Designing a small binder for a YabP/YqfC family sporulation protein

The target is a YabP/YqfC family protein from the Bacillota, or possibly one domain of it, and belongs to a family involved in forming bacterial spores. The binding site is a tyrosine-rich surface of strands and their adjoining loops. The binder is a helical miniprotein of 90 residues.

Target sequence: MAFSKELEEKLGQVVGEVTCRIEWLPNLGVIVEGGKGLYYYSPECVKVRAKGGMVVVEGEGLYVYETRTDEVVLRGRAASVRWE

Starting binder sequence: MSEREREVREKMKARIEEIAEKLAADPSKTDDEAIREGKAAISAFIDANPDLGITEEKKEKYRGQVIVLVYFGRNEPGPPDIDDDVFAGN

Modelled complex:
Amino acid sequence: MAFSKELEEKLGQVVGEVTCRIEWLPNLGVIVEGGKGLYYYSPECVKVRAKGGMVVVEGEGLYVYETRTDEVVLRGRAASVRWE
Amino acid sequence: MSEREREVREKMKARIEEIAEKLAADPSKTDDEAIREGKAAISAFIDANPDLGITEEKKEKYRGQVIVLVYFGRNEPGPPDIDDDVFAGN
């Protein structure tokens, strides 16, 4: 417990400052908050820019449900979410 | 797919491209404004043409296509993706 809290402080668990926040709701979609915008889109692969890297969502029938400054909401069947 | 379904898809594609081209080229709007207007425009088109038989599920997907085309029409993708032939013209 104390180890985890110290790591959060030292690593800046201020996710919006270092990277983005990702919510994956299987069978519904993926929400990427705090990103820098879409980099690539296809029904099988969506890439979202983030500070220091790229969020890559792979799946089937992916479509953008909503996008705003700092937010991308994807719907469809996401099979994987990874950082590159 | 029936001939009617193909005709509907071609009509939707043409309208979506028309909306996106106009909004991608509009310097008076922010990205958020352009995307919002694009979604509203395609939704209004579908609502005004109920004979097209667009389901709510397809409506969401068509709105998503508008979002993508407007966004990439206004913002260049990052470094070119070698396998980006889906949107390689943007």

Every structure and binding outcome here is a computational estimate, and none has been measured.

At the start, the binder's second helix sets Asp32 against the target's Arg68 and Thr69, Ile35 against Thr67, and Lys39 in a salt bridge with Glu66. From the third helix, Glu60 and Lys61 meet the target's Tyr63, while Ile67, Val68, Tyr71 and Phe72 cover a patch that includes Leu38, Tyr39, Tyr40, Tyr41 and Val64. Each new design is made from the best design so far and compared with it. Swaps are always in the binder.

Will arginine in place of Lys61, in the third helix, let the binder engage the target more strongly? Yes, more strongly, by prediction. Lysine rests against the target's Tyr63. Arginine keeps that contact and adds a hydrogen bond to the backbone of the target's Gly61. Its flat guanidinium group retains the positive charge while offering more hydrogen-bond donors, which probably helps it reach the backbone while lying beside the ring. Arg61 is carried forward.

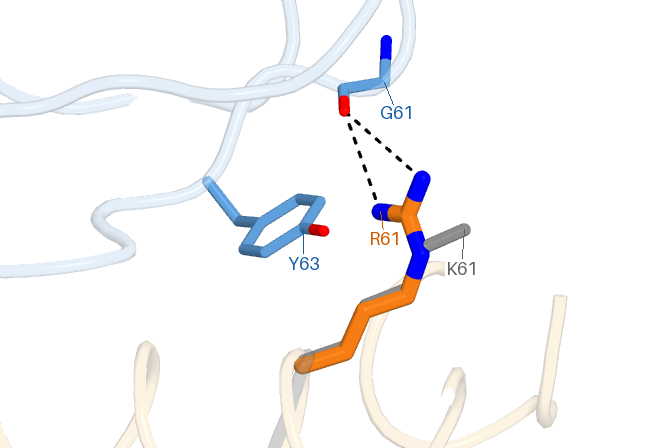
Arginine in place of Lys61 near the target's Gly61 and Tyr63, with the old side chain in gray, the new one in orange and target residues in blue. Dashes in these pictures mark polar contacts in a single prediction; the text counts only contacts that most of the models share.

Is the design with proline in place of Asp81, in the loop after the third helix, a weaker or stronger partner for the target? Apparently neither, as modelled. Aspartate has no lasting hold on the target, and proline only grazes the target's Tyr41. Nearby, the binder's Gly78 loses a backbone-to-backbone hydrogen bond with the target's Tyr39. The loop seems to shift to no net advantage, and Asp81 stays.

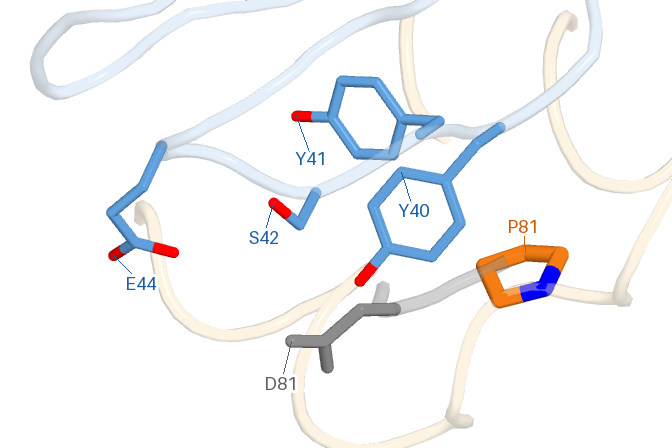
Proline in place of Asp81, with the target's Tyr40, Tyr41, Ser42 and Glu44.

Is the design with glutamine in place of Pro79, in the same loop, a stronger binder than the best design so far? Yes, it is predicted to be stronger. Pro79 touched the target's Tyr39 at the start but makes no consistent contact once Arg61 is present. Glutamine lies against the target's Tyr40 and Tyr41 and hydrogen-bonds to the backbone of Tyr41. In the binder's fourth helix, Asp85 now meets the target's Ser42 and Val86 meets Tyr41.

In exchange, the binder's Tyr71 and Gly78 give up hydrogen bonds to the backbone of the target's Leu38 and Tyr39, respectively. A plausible reading is that a flexible side chain with an amide tip anchors the loop farther along the strand and draws the fourth helix in. Gln79 is kept.

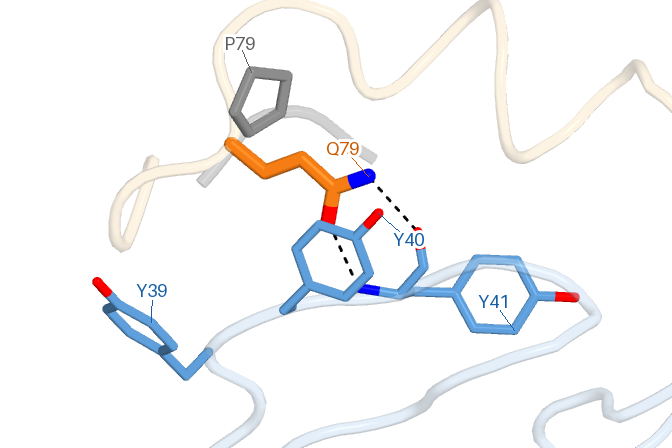
Glutamine in place of Pro79, beside the target's Tyr39, Tyr40 and Tyr41.

Does tyrosine in place of Arg61 cost us anything in binding to the target? Yes, a great deal of predicted binding is lost. Tyrosine still leans on the target's Tyr63, but the bond to the Gly61 backbone disappears. The binder's neighboring Glu60 loses its hydrogen bond to Tyr63 and its salt bridge with the target's Arg75, and Asp85 leaves Ser42. A new hydrogen bond from the binder's Gln65 to the target's Tyr41 does not compensate. A rigid, uncharged ring seems unable to support this polar cluster, so Arg61 stays.

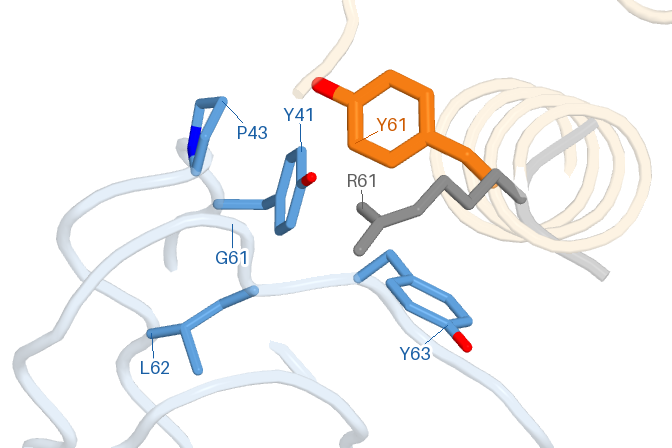
Tyrosine in place of Arg61, with the target's Tyr41, Pro43, Gly61, Leu62 and Tyr63.

Will glutamate in place of each of Arg15, Asp51 and Asp85 let the binder engage the target more strongly? No, about as strongly, the prediction says. Position 15, in the first helix, and position 51, in a loop, stay clear of the target. The longer Glu85 keeps the contact with the target's Ser42 and reaches Tyr40, touching it and forming a hydrogen bond, but also brings its negative charge near the target's Glu44. Attraction and repulsion may cancel. None of these swaps is kept.

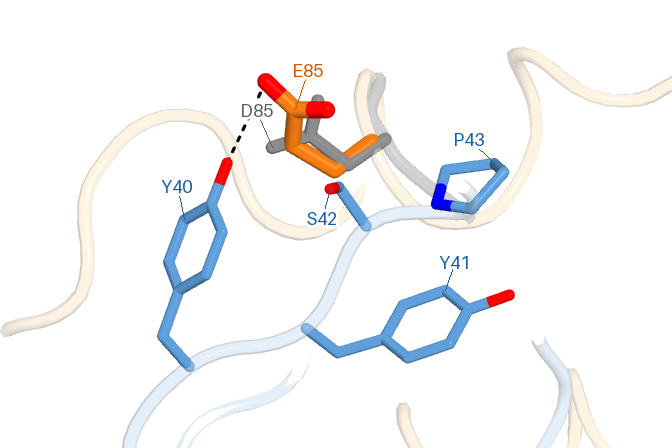
Glutamate in place of Asp85, with the target's Tyr40, Tyr41, Ser42 and Pro43.

Is the design with glutamine in place of Arg36, in the second helix, a weaker or stronger partner for the target? Neither, the model suggests. Arginine makes no regular contact, whereas glutamine hydrogen-bonds to the target's Glu66. That residue already pairs with the binder's Lys39, and an extra surface hydrogen bond may be worth little when water can serve as well. The best design so far is unchanged.

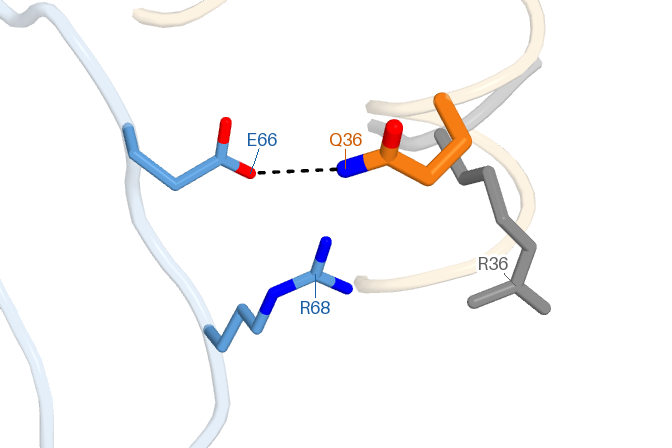
Glutamine in place of Arg36, near the target's Glu66 and Arg68.

Is the design with arginine in place of Lys39, leucine in place of Gln79 and arginine in place of Ile82 a stronger binder than the best design so far? No, it is computed to be much weaker. Arg39 only brushes the target's Tyr65, and lysine's salt bridge with Glu66 is gone. Leu79 sits against the target's Tyr39, giving up Tyr40 and Tyr41, and its side chain cannot supply glutamine's hydrogen bond. In the fourth helix, Arg82 lies on Tyr40 where isoleucine lay on Tyr41. The binder's Asp85 gains contact and a hydrogen bond with Tyr40, but several anchors have gone together, so no single swap can be blamed. All are dropped.

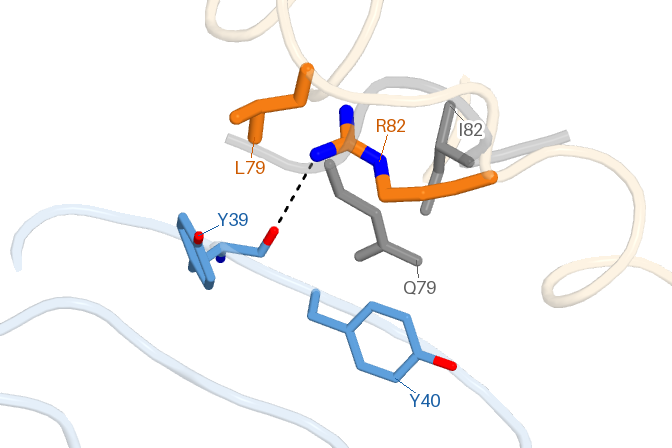
Leucine in place of Gln79 and arginine in place of Ile82 near the target's Tyr39 and Tyr40, with the old binder laid onto the new pose.

Does glutamate in place of Arg61 cost us anything in binding to the target? Yes, binding is lost in the prediction. Like tyrosine, glutamate stays against the target's Tyr63 but loses the Gly61 backbone bond, and the binder's Glu60 again loses its bonds to Tyr63 and Arg75. The binder's Asp32 also lets go of the Thr69 backbone, while Asp85 gains a hydrogen bond to Tyr40. Touching Tyr63 is evidently not enough, since every residue tried here does so. The position seems to favor a long, positively charged hydrogen-bond donor, and Arg61 remains.

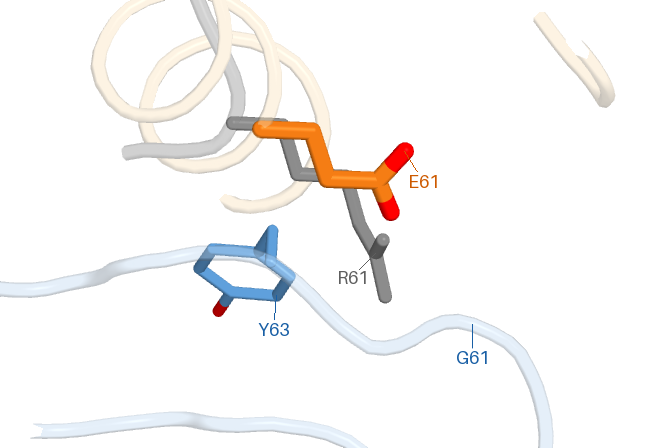
Glutamate in place of Arg61, beside the target's Gly61 and Tyr63.

Will lysine in place of Glu17, valine in place of Ile54 and glutamate in place of Asp85 let the binder engage the target more strongly? No, it is expected to bind about as strongly. Position 17, in the first helix, and position 54, in a loop, lie away from the interface. Glu85 again touches the target's Ser42 and approaches the like-charged Glu44, this time without bonding to Tyr40. The binder's Asp32 loses its bond to the Thr69 backbone with little apparent consequence. These swaps are set aside.

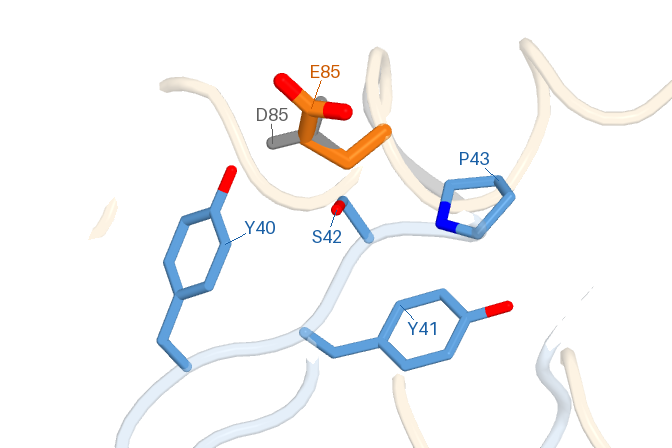
Glutamate in place of Asp85, shown near the target's Tyr40, Tyr41, Ser42 and Pro43.

Is the design with glutamine in place of Arg36, glutamate in place of Gly78 and glutamate in place of Asp85 a weaker or stronger partner for the target? Stronger, it appears from the model. Gln36 again hydrogen-bonds to the target's Glu66, and Glu85 keeps to Ser42, close to Glu44. In the loop, Gly78 only skims the target's Tyr39, and Glu78 makes no sustained contact.

The contacts do not explain the gain, since Gln36 alone made no difference, nor did the earlier designs containing Glu85. Replacing a flexible glycine might steady the loop, but that swap is not tested alone, so the credit belongs to the combination. All three are carried forward.

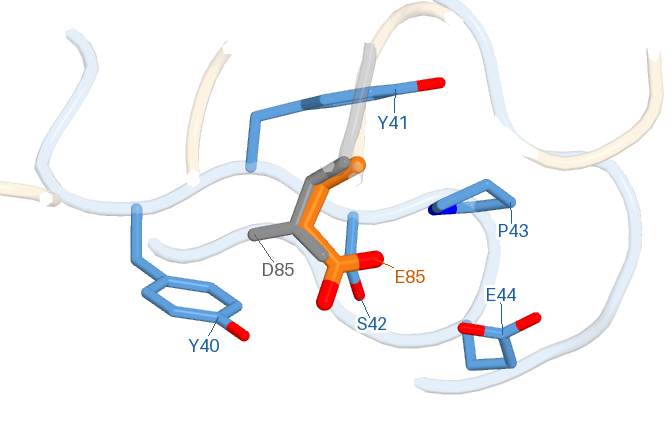
Glutamate in place of Asp85, with the target's strand and loop from Tyr40 to Glu44.

Is the design with arginine in place of Lys22, alanine in place of Val66 and threonine in place of Ile82 a stronger binder than the best design so far? No, weaker, by prediction. Position 22, in the first helix, and position 66, in the third, do not engage the target before or after. Ile82 rests on the target's Tyr41, and the smaller, more polar threonine loses it. The binder's Val86 also leaves Tyr41, and Gln79 loses both Tyr40 and its bond to the Tyr41 backbone. Less nonpolar bulk at position 82 is a likely cause, though Ala66 could also disturb the binder's own packing. Nothing is kept.

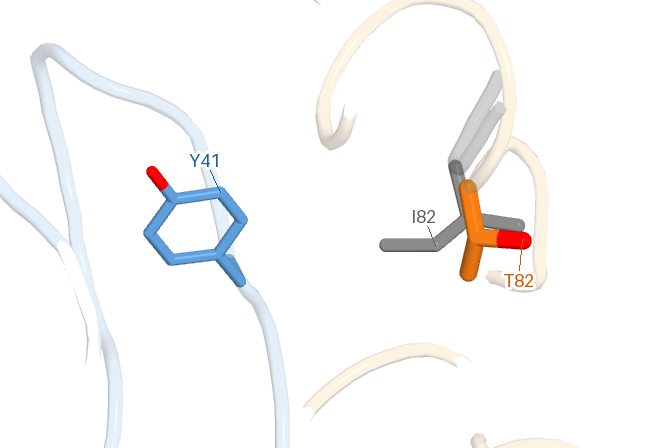
Threonine in place of Ile82, with the target's Tyr41.

Do histidine in place of Ile35, arginine in place of Glu76 and asparagine in place of Glu85 cost us anything in binding to the target? Yes, the computed loss is large. His35 exchanges isoleucine's nonpolar contact with the target's Thr67 for a hydrogen bond. In the loop, Glu76 forms a salt bridge with the target's Arg49, which the like-charged Arg76 cannot do. Asn85 looks attractive: it removes the negative charge near Glu44, touches Tyr41 and Ser42, and hydrogen-bonds to Tyr40 and the Tyr41 backbone. The binder's Tyr71 even regains its bond to the Leu38 backbone. The lost salt bridge and nonpolar contact may outweigh all this, although their shares cannot be separated. The swaps are discarded.

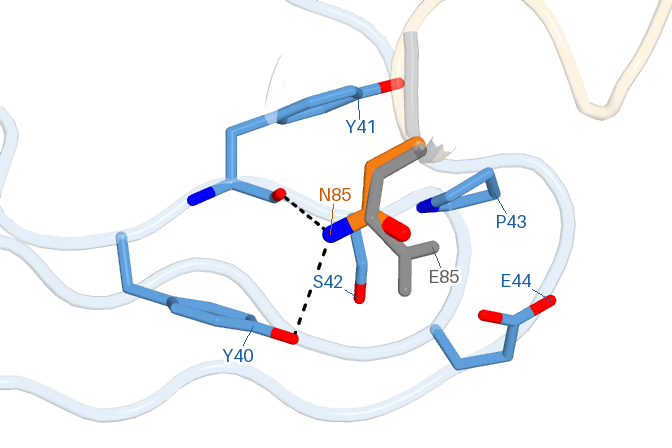
Asparagine in place of Glu85, with the target's Tyr40 through Glu44.

Will proline in place of Asp81, on the current background, let the binder engage the target more strongly? No, less strongly, as modelled. Aspartate now lightly touches the target's Tyr40, and proline grazes Tyr40 and Tyr41. The larger changes are elsewhere: the binder's Phe72 loses Tyr41, and Gln79 loses Tyr40 and its bond to the Tyr41 backbone. This swap was neutral before Gln79 arrived, so proline's restricted backbone probably conflicts with the loop shape now in use. Asp81 stays.

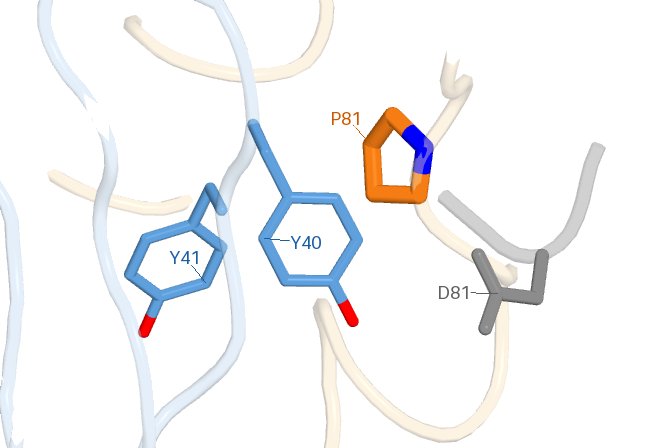
Proline in place of Asp81 near the target's Tyr40 and Tyr41, with the old binder laid onto the new pose.

Is the design with methionine in place of Gln79 a weaker or stronger partner for the target? Much weaker, the prediction indicates. Methionine retains neither the contact with the target's Tyr40 nor the bond to the Tyr41 backbone, and the binder's Ile82 comes off Tyr41 too. Methionine is about as long and flexible as glutamine but lacks the amide. Together with the proline and leucine designs, this suggests that hydrogen bonding is what secures the position. Gln79 stays.

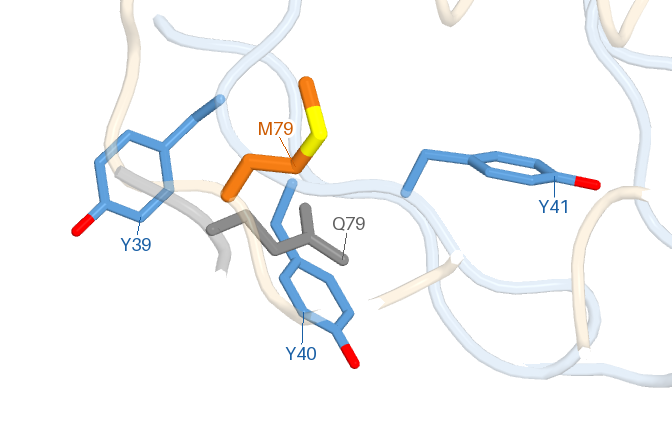
Methionine in place of Gln79, with the target's Tyr39, Tyr40 and Tyr41.

Is the design with isoleucine in place of Gly89, near the binder's C-terminus, a stronger binder than the best design so far? No, it is predicted to be weaker. Neither residue holds the target, and the binder's Glu78 actually gains contact and a hydrogen bond with the target's Tyr39. The contacts leave the loss unexplained, though a branched side chain may not suit a backbone shape open to glycine. Gly89 is retained.

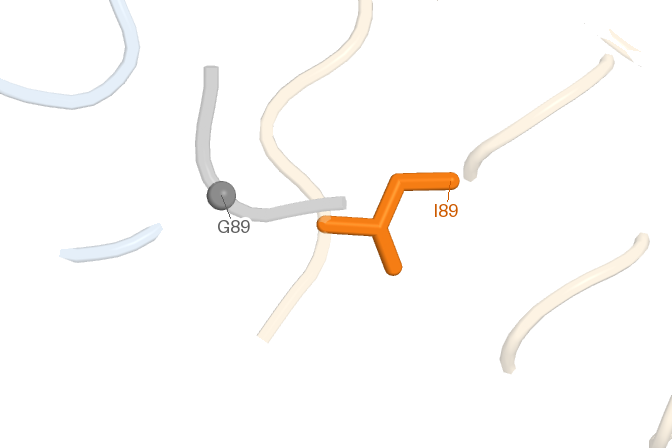
Isoleucine in place of Gly89, with no target residue close enough to be drawn.

Does leucine in place of Glu76 cost us anything in binding to the target? Yes, much of the modelled binding is lost. The salt bridge with the target's Arg49 goes, and leucine finds nothing to replace it. Farther along the binder, Gln79 loses Tyr40 and its bond to the Tyr41 backbone, and Ile82 loses Tyr41. This single swap suggests that the charge pair helps position the whole loop, which also fits the poor result of the design containing Arg76. Glu76 stays.

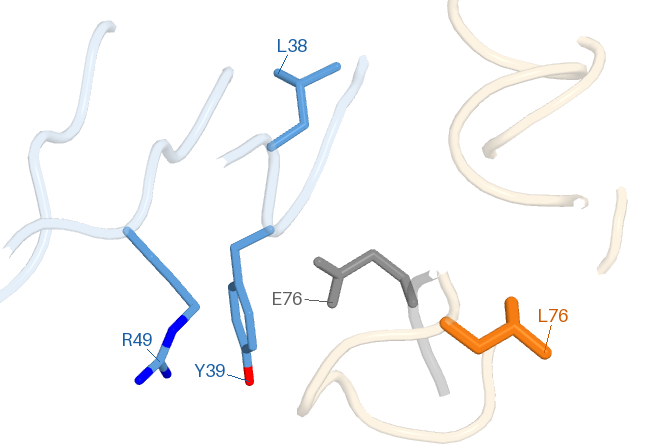
Leucine in place of Glu76, with the target's Leu38, Tyr39 and Arg49.

The best design overall carries Gln36, Arg61, Glu78, Gln79 and Glu85. It is predicted to bind far better than the starting design, and its interface is modelled with confidence.

Final binder sequence: MSEREREVREKMKARIEEIAEKLAADPSKTDDEAIQEGKAAISAFIDANPDLGITEEKKERYRGQVIVLVYFGRNEPEQPDIDDEVFAGN

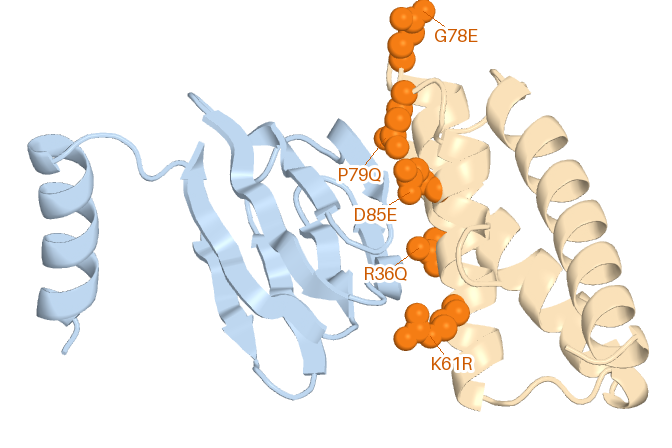
The whole final complex, with the target in pale blue, the binder in pale orange and the side chains that differ from the start as orange spheres.

For this target, the predictions favor a nonpolar center held in place by specific polar anchors. The binder's Ile67, Val68, Tyr71 and Phe72 cover the target's Gly37 to Tyr41, Val64 and Thr67, while Asp32, Ile35 and Lys39 hold Glu66 to Thr69. None of these is tested alone. The clearest preferences are for arginine at binder position 61, bonding to the target's Gly61 backbone beside Glu60, for glutamate at 76, pairing with Arg49, and for glutamine at 79, bonding to the Tyr41 backbone. Nonpolar side chains at 82 and 86 appear to suit the target's Tyr41, and Gln36, Glu78 and Glu85 are favored as a set.

The predictions argue against tyrosine or glutamate at 61, nonpolar replacements at 76 or 79, proline at 81 in the final loop, and isoleucine at 89. They also caution against judging a swap by its new hydrogen bonds alone. Every design that loses the bond between Gln79 and the Tyr41 backbone is predicted to bind more weakly, whatever it gains elsewhere.